# Substitutions in a minibinder against a YdhG-like protein

The target is a bacterial YdhG-like domain-containing protein.

Target sequence: MQYDVKTPDEYLQKIEDDWRRTSLLQLRALILAAAPDVVESIHYKMLGYALDGDFVFHLNAQRNYVSLYAGDAARIDPEGALLKGLSVGKGCVRFSKSKSVTDSRIVEFIERAVVLKRQGIDFSC

Starting binder, the first template: VPPSEEELEVMRRTAGAPEARRVARRVFGRGDDGDDRALVGQVIFDILNETDDDAEIAELIRAQFQ

Folding the sequences together gives this model.
Amino acid sequence: MQYDVKTPDEYLQKIEDDWRRTSLLQLRALILAAAPDVVESIHYKMLGYALDGDFVFHLNAQRNYVSLYAGDAARIDPEGALLKGLSVGKGCVRFSKSKSVTDSRIVEFIERAVVLKRQGIDFSC
Amino acid sequence: VPPSEEELEVMRRTAGAPEARRVARRVFGRGDDGDDRALVGQVIFDILNETDDDAEIAELIRAQFQ
């Protein structure tokens, strides 16, 4: 779904009040907890999260899932253990209605991505 | 600048959808900033997974990146 918004607050107001909002807010809370100094903005009509001026994540509610974009997931989770059981694209992780954010290991994936980014390790696709 | 792997996949997936292909080419051809090509490719790939309707695909790509 495309939201014509200019700020993160507008995005959060426009997202439908259903399971996608719940999952998106859970992912957002995990990102903000892992990187309290992250800068949240709108980039390509999505929520974007930047450290030192470089985006580390994007977050978007789609029609049928919530997508977390983090670059090359294989560089962050090379054995696939943190993303096991999730729908993984080349540079994104997808959460469907039936997949619980809080029952997954996505928090560890997010924390690892932040650690790698602060170390200057490139995991862009 | 050579096309990224993501751009090539998008072009393959839109081969039968002239309007969507035209929009995708414009999006990939917009920036000198190669850093965004991988993200752009992934977002377009997600749009292709949401619908098979060529007109809807073209509209969603245009709306995302205008």

All structures and effects described here, whether favorable, unfavorable or neutral, are computed rather than measured.

## L39G/D46T/F65M

Binder L39 rests against target Y44, H58 and Y69, and binder F65 also touches Y44. Binder D46 hydrogen-bonds to target Y65, S67 and Y69 and forms a salt bridge with R94. The mutant is predicted to destabilize the complex, and it has no reliable modelled position. Removing the leucine side chain or the aspartate charge could each explain this, but the substitutions are not tested separately.

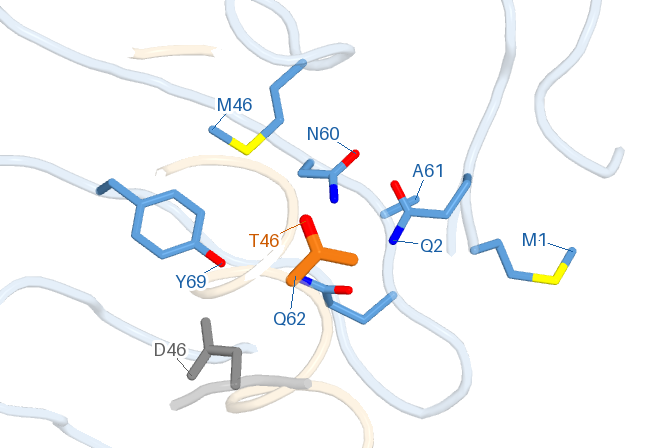
D46T overlaid on the template's pose near target M46, N60, Q62 and Y69, with the old side chain gray, the new one orange and target residues blue. Only one of the repeated predictions is pictured each time, with dashes for its possible hydrogen bonds; the text follows the consensus of the predictions, so the two can differ.

## D46E/E50D/L60E

Binder D46 pairs with target R94, while binder E50, a turn further along helix 3, hydrogen-bonds to target Y65 and the R63 backbone. Binder L60 grazes target Q2. Together the substitutions are expected to hurt. The resulting pose is uncertain. Positions 46 and 50 keep their charge, so altered reach may be the problem, though the new acid at 60 could also contribute.

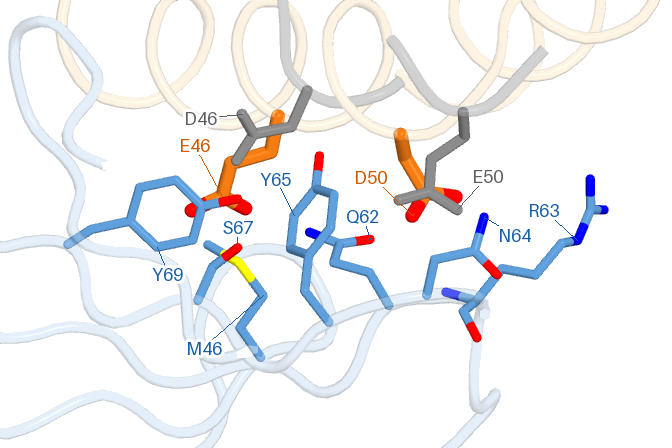
D46E and E50D superimposed on the template's pose, with target R63, Y65, S67 and Y69.

## E6A/G34A/Q42A

Binder E6, in helix 1, forms a salt bridge with target K90. In helix 3, G34 has no lasting target contact, and Q42 lies against target Y69, K90 and G91, hydrogen-bonding to the G91 backbone. This mutant is predicted to stabilize the complex greatly and becomes the template.

A42 still meets target Y69 and G91, while A6 only brushes K90 and C125. Binder F45 gains contact with target G89, and binder D35 hydrogen-bonds to target S124, although it also nears the like-charged D122. Smaller side chains may let the binder settle closer, and alanine at 34 may steady the helix. No single substitution can take the credit.

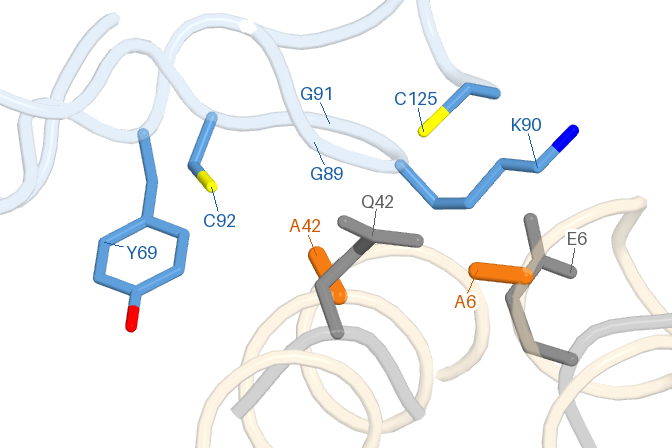
Q42A and E6A beside target Y69, K90, G91 and C125.

## E5G/V40R/A63L

Binder E5 shares a backbone hydrogen bond with target C125, and binder V40 touches target Y44. Binder A63 sits against target Q2, its backbone bonded to K45. The combination is predicted to be very harmful, and no dependable pose emerges. Arginine and leucine may crowd sites suited to smaller residues, while glycine may loosen helix 1.

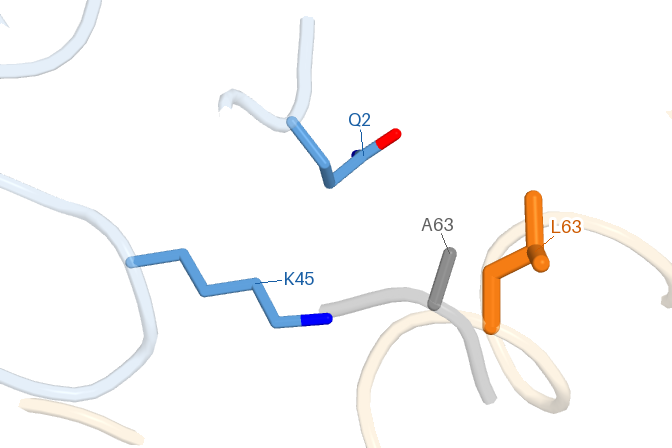
A63L overlaid on the template's pose, next to target Q2 and K45.

## D36W

Binder D36, early in helix 3, leans on target Y44 and hydrogen-bonds to it. Tryptophan here is predicted to destabilize the complex severely. The mutant cannot be placed with confidence, but the likely cause is the exchange of a compact hydrogen-bond acceptor for a bulky ring that cannot play the same role.

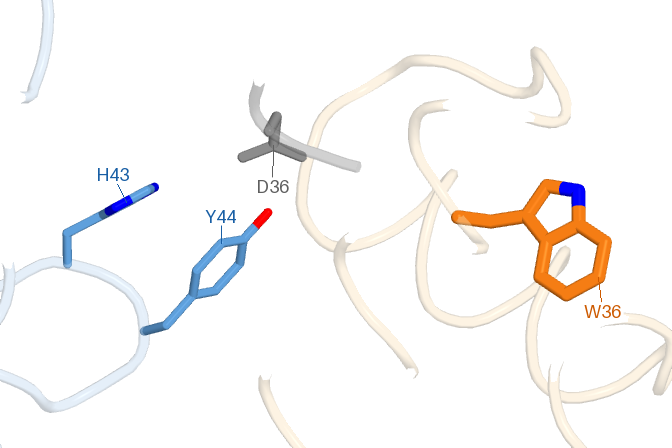
D36W superimposed on the template's pose, beside target H43 and Y44.

## A6E/D36L/E56T

Binder A6 lightly touches target K90 and C125, binder D36 bonds to target Y44, and binder E56 skims target R63. These substitutions are expected to hurt badly, and the binding geometry is unresolved. Leucine is much smaller than tryptophan but also lacks the carboxylate, which suggests that polarity matters at 36. The other substitutions may share the blame.

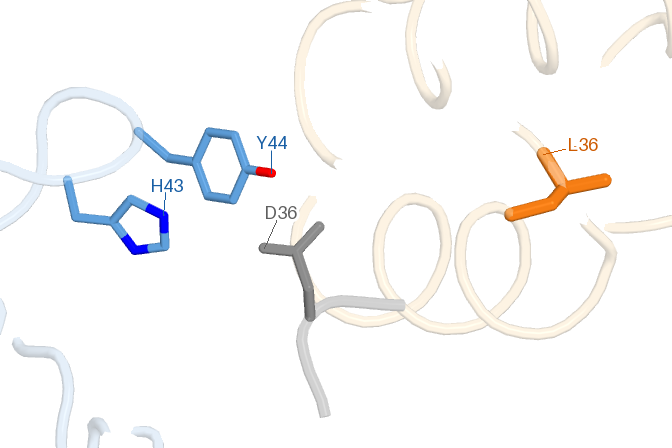
D36L placed on the template's pose, near target H43 and Y44.

## D46N

Binder D46 links target Y65, S67 and Y69 through hydrogen bonds and pairs with R94. Its neutral counterpart, asparagine, is predicted to be very harmful.

N46 keeps the bond to target Y69 and touches target M46, but the salt bridge and the other bonds disappear. Binder F45 also loses target G89 and K90, and binder N49 loses its bond to target Y65. Since side-chain size hardly changes, the carboxylate probably anchors this stretch of helix. The earlier threonine and glutamate mutants are consistent with a need for both charge and short reach.

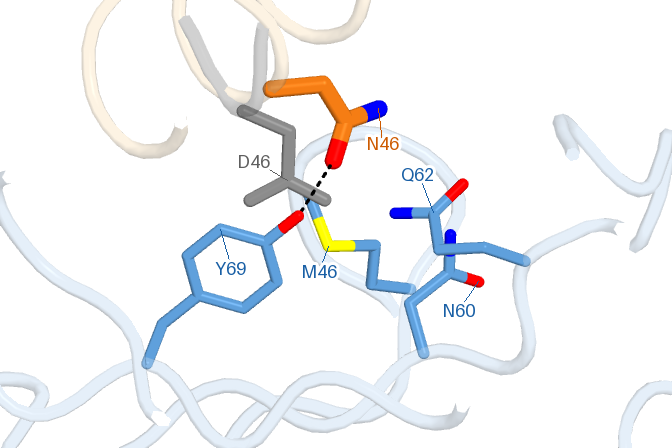
D46N with target M46, N60, Q62 and Y69, the template overlaid on the mutant's pose.

## F65P

Binder F65, near the end of helix 4, lies against target Y44. Proline is predicted to destabilize the complex strongly, leaving no trustworthy pose. It removes an aromatic surface and lacks the backbone NH used in helical hydrogen bonding, so both packing and local structure may suffer.

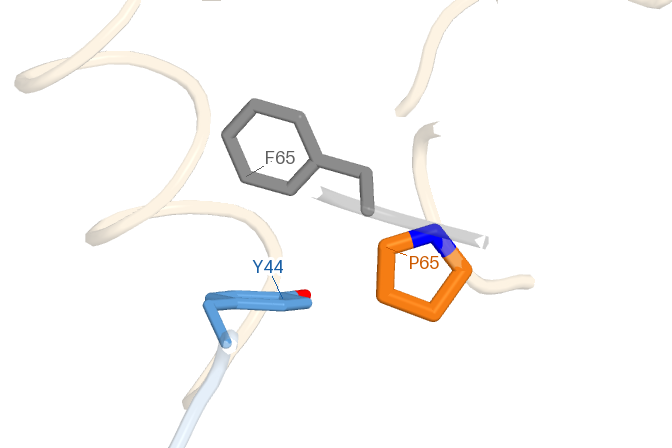
F65P overlaid on the template's pose beside target Y44.

## G31I/F45L

Binder G31 lies in a loop without persistent target contact, and binder F45 covers target G89 and K90. The pair is expected to help, and this mutant becomes the template.

I31 just reaches target Y44, while L45 keeps contact with K90. Binder A6 now rests on target K90 and forms a backbone hydrogen bond with C125, and binder L39 adds target M46. A smaller hydrophobic residue at 45 may make room for helix 1, although a stiffer loop could also contribute.

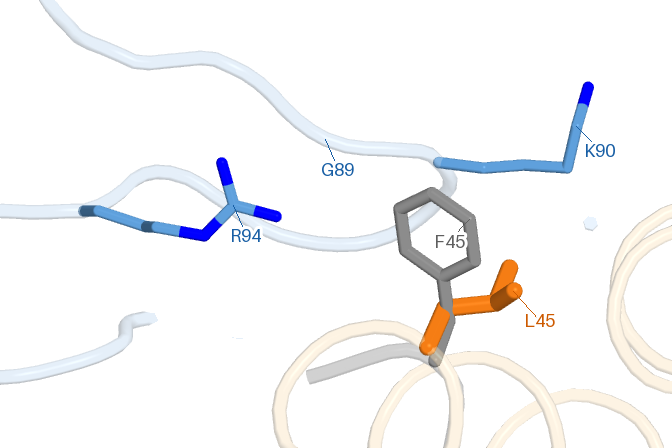
F45L with target G89, K90 and R94.

## L60F

Binder L60, in helix 4, makes only glancing contact with target Q2. Phenylalanine is predicted to be harmless but no improvement, so the template keeps leucine. The ring lies against target R63, a contact that apparently brings little net benefit.

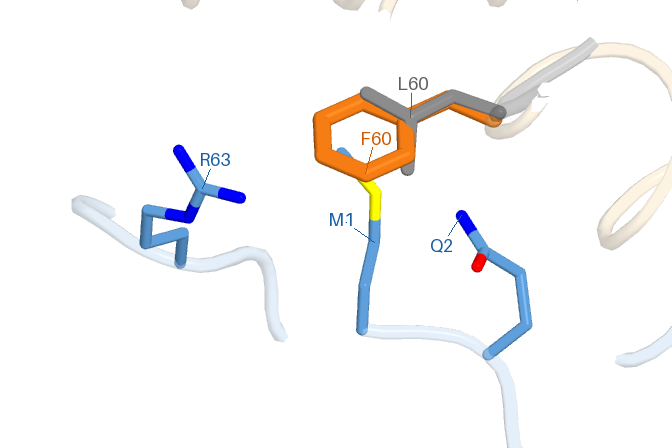
L60F near target M1, Q2 and R63.

## A58V

Binder A58, also in helix 4, has no regular partner on the target. Valine is expected to make little difference and is not carried forward. It finds no partner either, which probably explains the tolerance, although binder E50 gains contact with target R63.

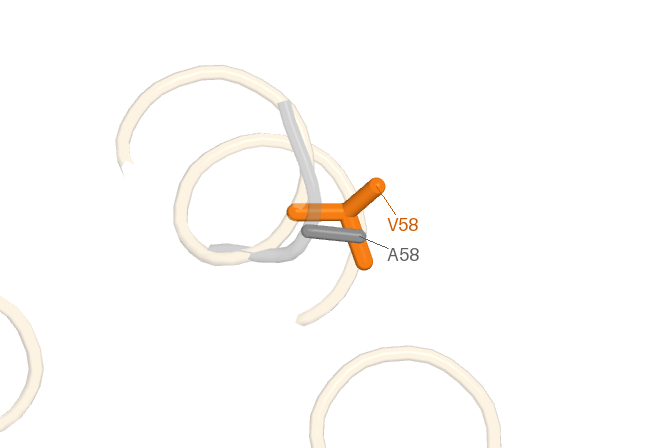
A58V, with no target residue near enough to show.

## V43M

Binder V43 fits against target M46 and Y69 from the middle of helix 3. Methionine is predicted to be harmful. It keeps those partners and reaches target Y44, but binder L39 loses contact with target M46. The longer, more flexible chain may gain its contact by disturbing its neighbor's fit.

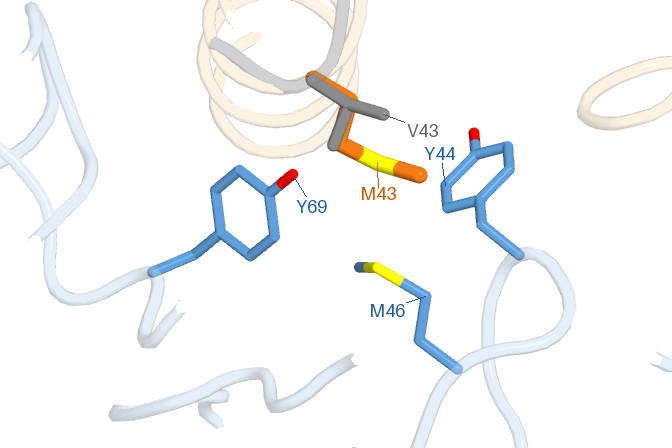
V43M among target Y44, M46 and Y69.

## A6I

Binder A6 touches target K90 and C125 and shares a backbone hydrogen bond with the latter. Isoleucine is predicted to leave stability about the same, and the template retains alanine. I6 keeps both packing partners, but binder positions 5 and 6 lose their backbone bonds to C125. Extra nonpolar surface may offset that loss.

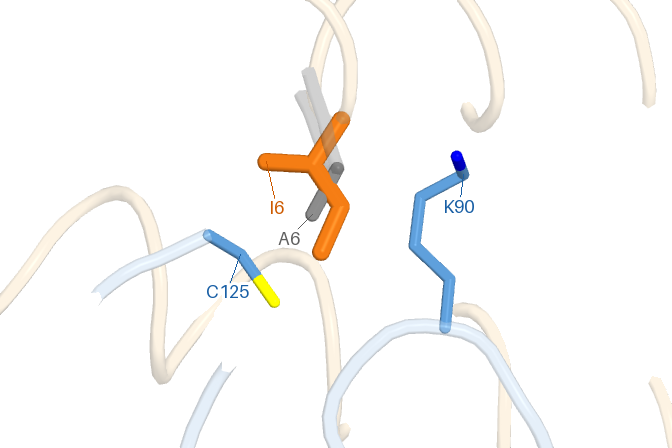
A6I beside target K90 and C125.

## L45K

Binder L45 rests against target K90. Lysine here is expected to hurt considerably. The new side chain scarcely reaches K90, binder A6 loses its packing there, and the backbone bonds from binder E5 and A6 to target C125 vanish. Leucine probably suits the hydrocarbon stem of K90, whereas another positive charge may repel it and unseat helix 1.

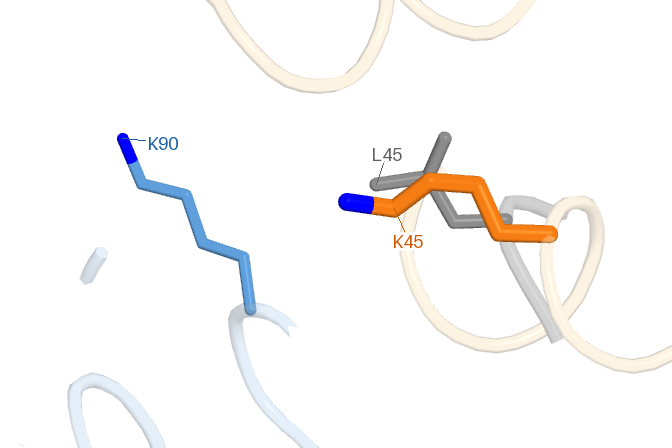
L45K next to target K90.

## I31Y/L45Y/F65V

Binder I31 grazes target Y44, binder F65 packs against it, and binder L45 contacts target K90. The mutant is predicted to destabilize the complex markedly.

Y31 now lies on target Y44 and Y45 spans target G89 and K90, but V65 makes no lasting contact. Binder D36 loses its hold on Y44, and binder A6 loses its bond to target C125. The added rings apparently cannot make up for these losses, though the individual effects remain unknown.

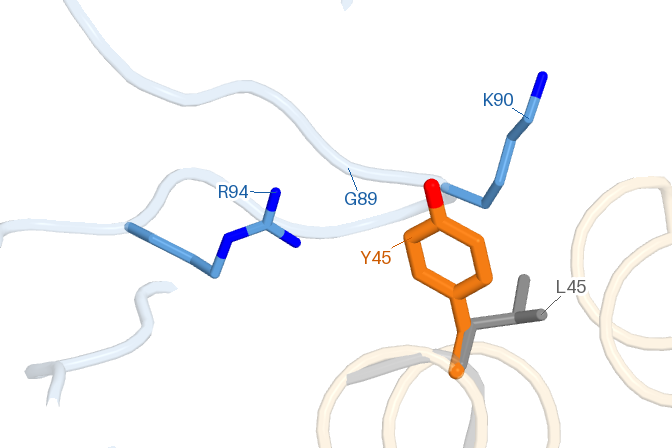
L45Y alongside target G89, K90 and R94.

## A6E/E50N

Binder A6 meets target K90 and C125. Binder E50 touches target Y65 and hydrogen-bonds to the backbones of R63 and N64. This pair is predicted to be harmful.

E6 keeps its packing but forms no salt bridge, and the backbone bonds to target C125 are lost. N50 bonds to target N64 and Y65 but not R63, and binder D46 loses a bond to target Q62. Either site could be responsible.

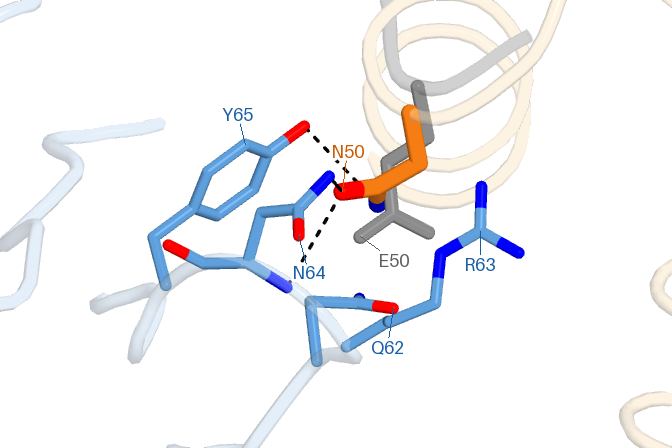
E50N with target Q62, R63, N64 and Y65.

## N49Y

Binder N49, in helix 3, hydrogen-bonds to target Y65 and touches R94. Tyrosine is predicted to stabilize the complex and joins the template. Y49 gives up the hydrogen bond and packs against both residues, while binder E50 shifts from target N64 and Y65 toward R63. A broad ring against an aromatic residue and an arginine is plausibly worth more than the polar contacts it displaces.

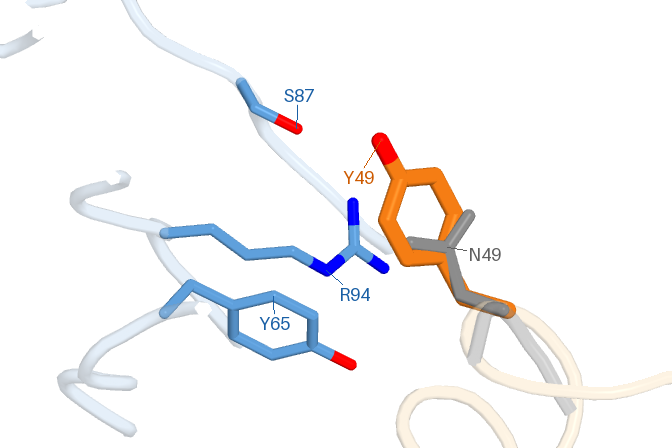
N49Y near target Y65, S87 and R94.

## L39H

Binder L39 nestles among target Y44, M46, H58 and Y69. Histidine is expected to hurt, so leucine stays. H39 retains the aromatic partners but loses target M46. A flat, polar ring probably fills this largely hydrophobic site less well.

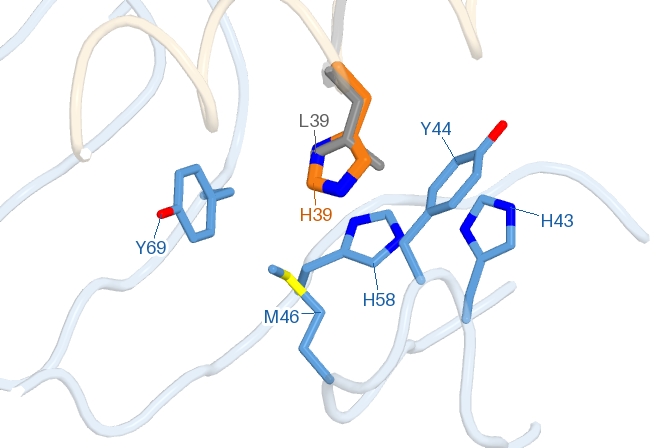
L39H among target Y44, M46, H58 and Y69.

## E6A/G31I/G34A/Q42A/F45L/N49Y

The best design of the series carries these substitutions. It is predicted to form a far more stable complex than the starting binder, with a confidently modelled interface.

Final sequence: VPPSEAELEVMRRTAGAPEARRVARRVFGRIDDADDRALVGAVILDILYETDDDAEIAELIRAQFQ

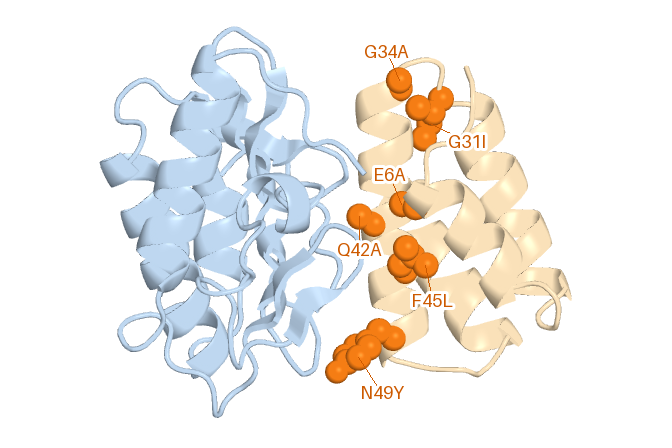
The final complex, with the target pale blue, the binder pale orange and side chains that differ from the start as orange spheres.

The predictions favor an interface carried by binder helix 3. It needs aspartate at 46 for target R94, S67, Y65 and Y69, and aspartate at 36 for target Y44. Compact aliphatic residues, L39 and V43, suit the patch around target M46 and Y69. Leucine at 45 suits target K90, and tyrosine at 49 suits target Y65 and R94. From helix 4, F65 appears to support the packing around target Y44. Alanines at binder 6, 34 and 42 and isoleucine at 31 are favored as parts of combinations, while I6, V58 and F60 are simply tolerated.

The predictions argue against removing the carboxylate at binder 36 or 46, or placing a positive charge at 45, a polar ring at 39, a longer chain at 43 or proline at 65. They also caution against bulky residues that gain a contact while displacing those of their neighbors.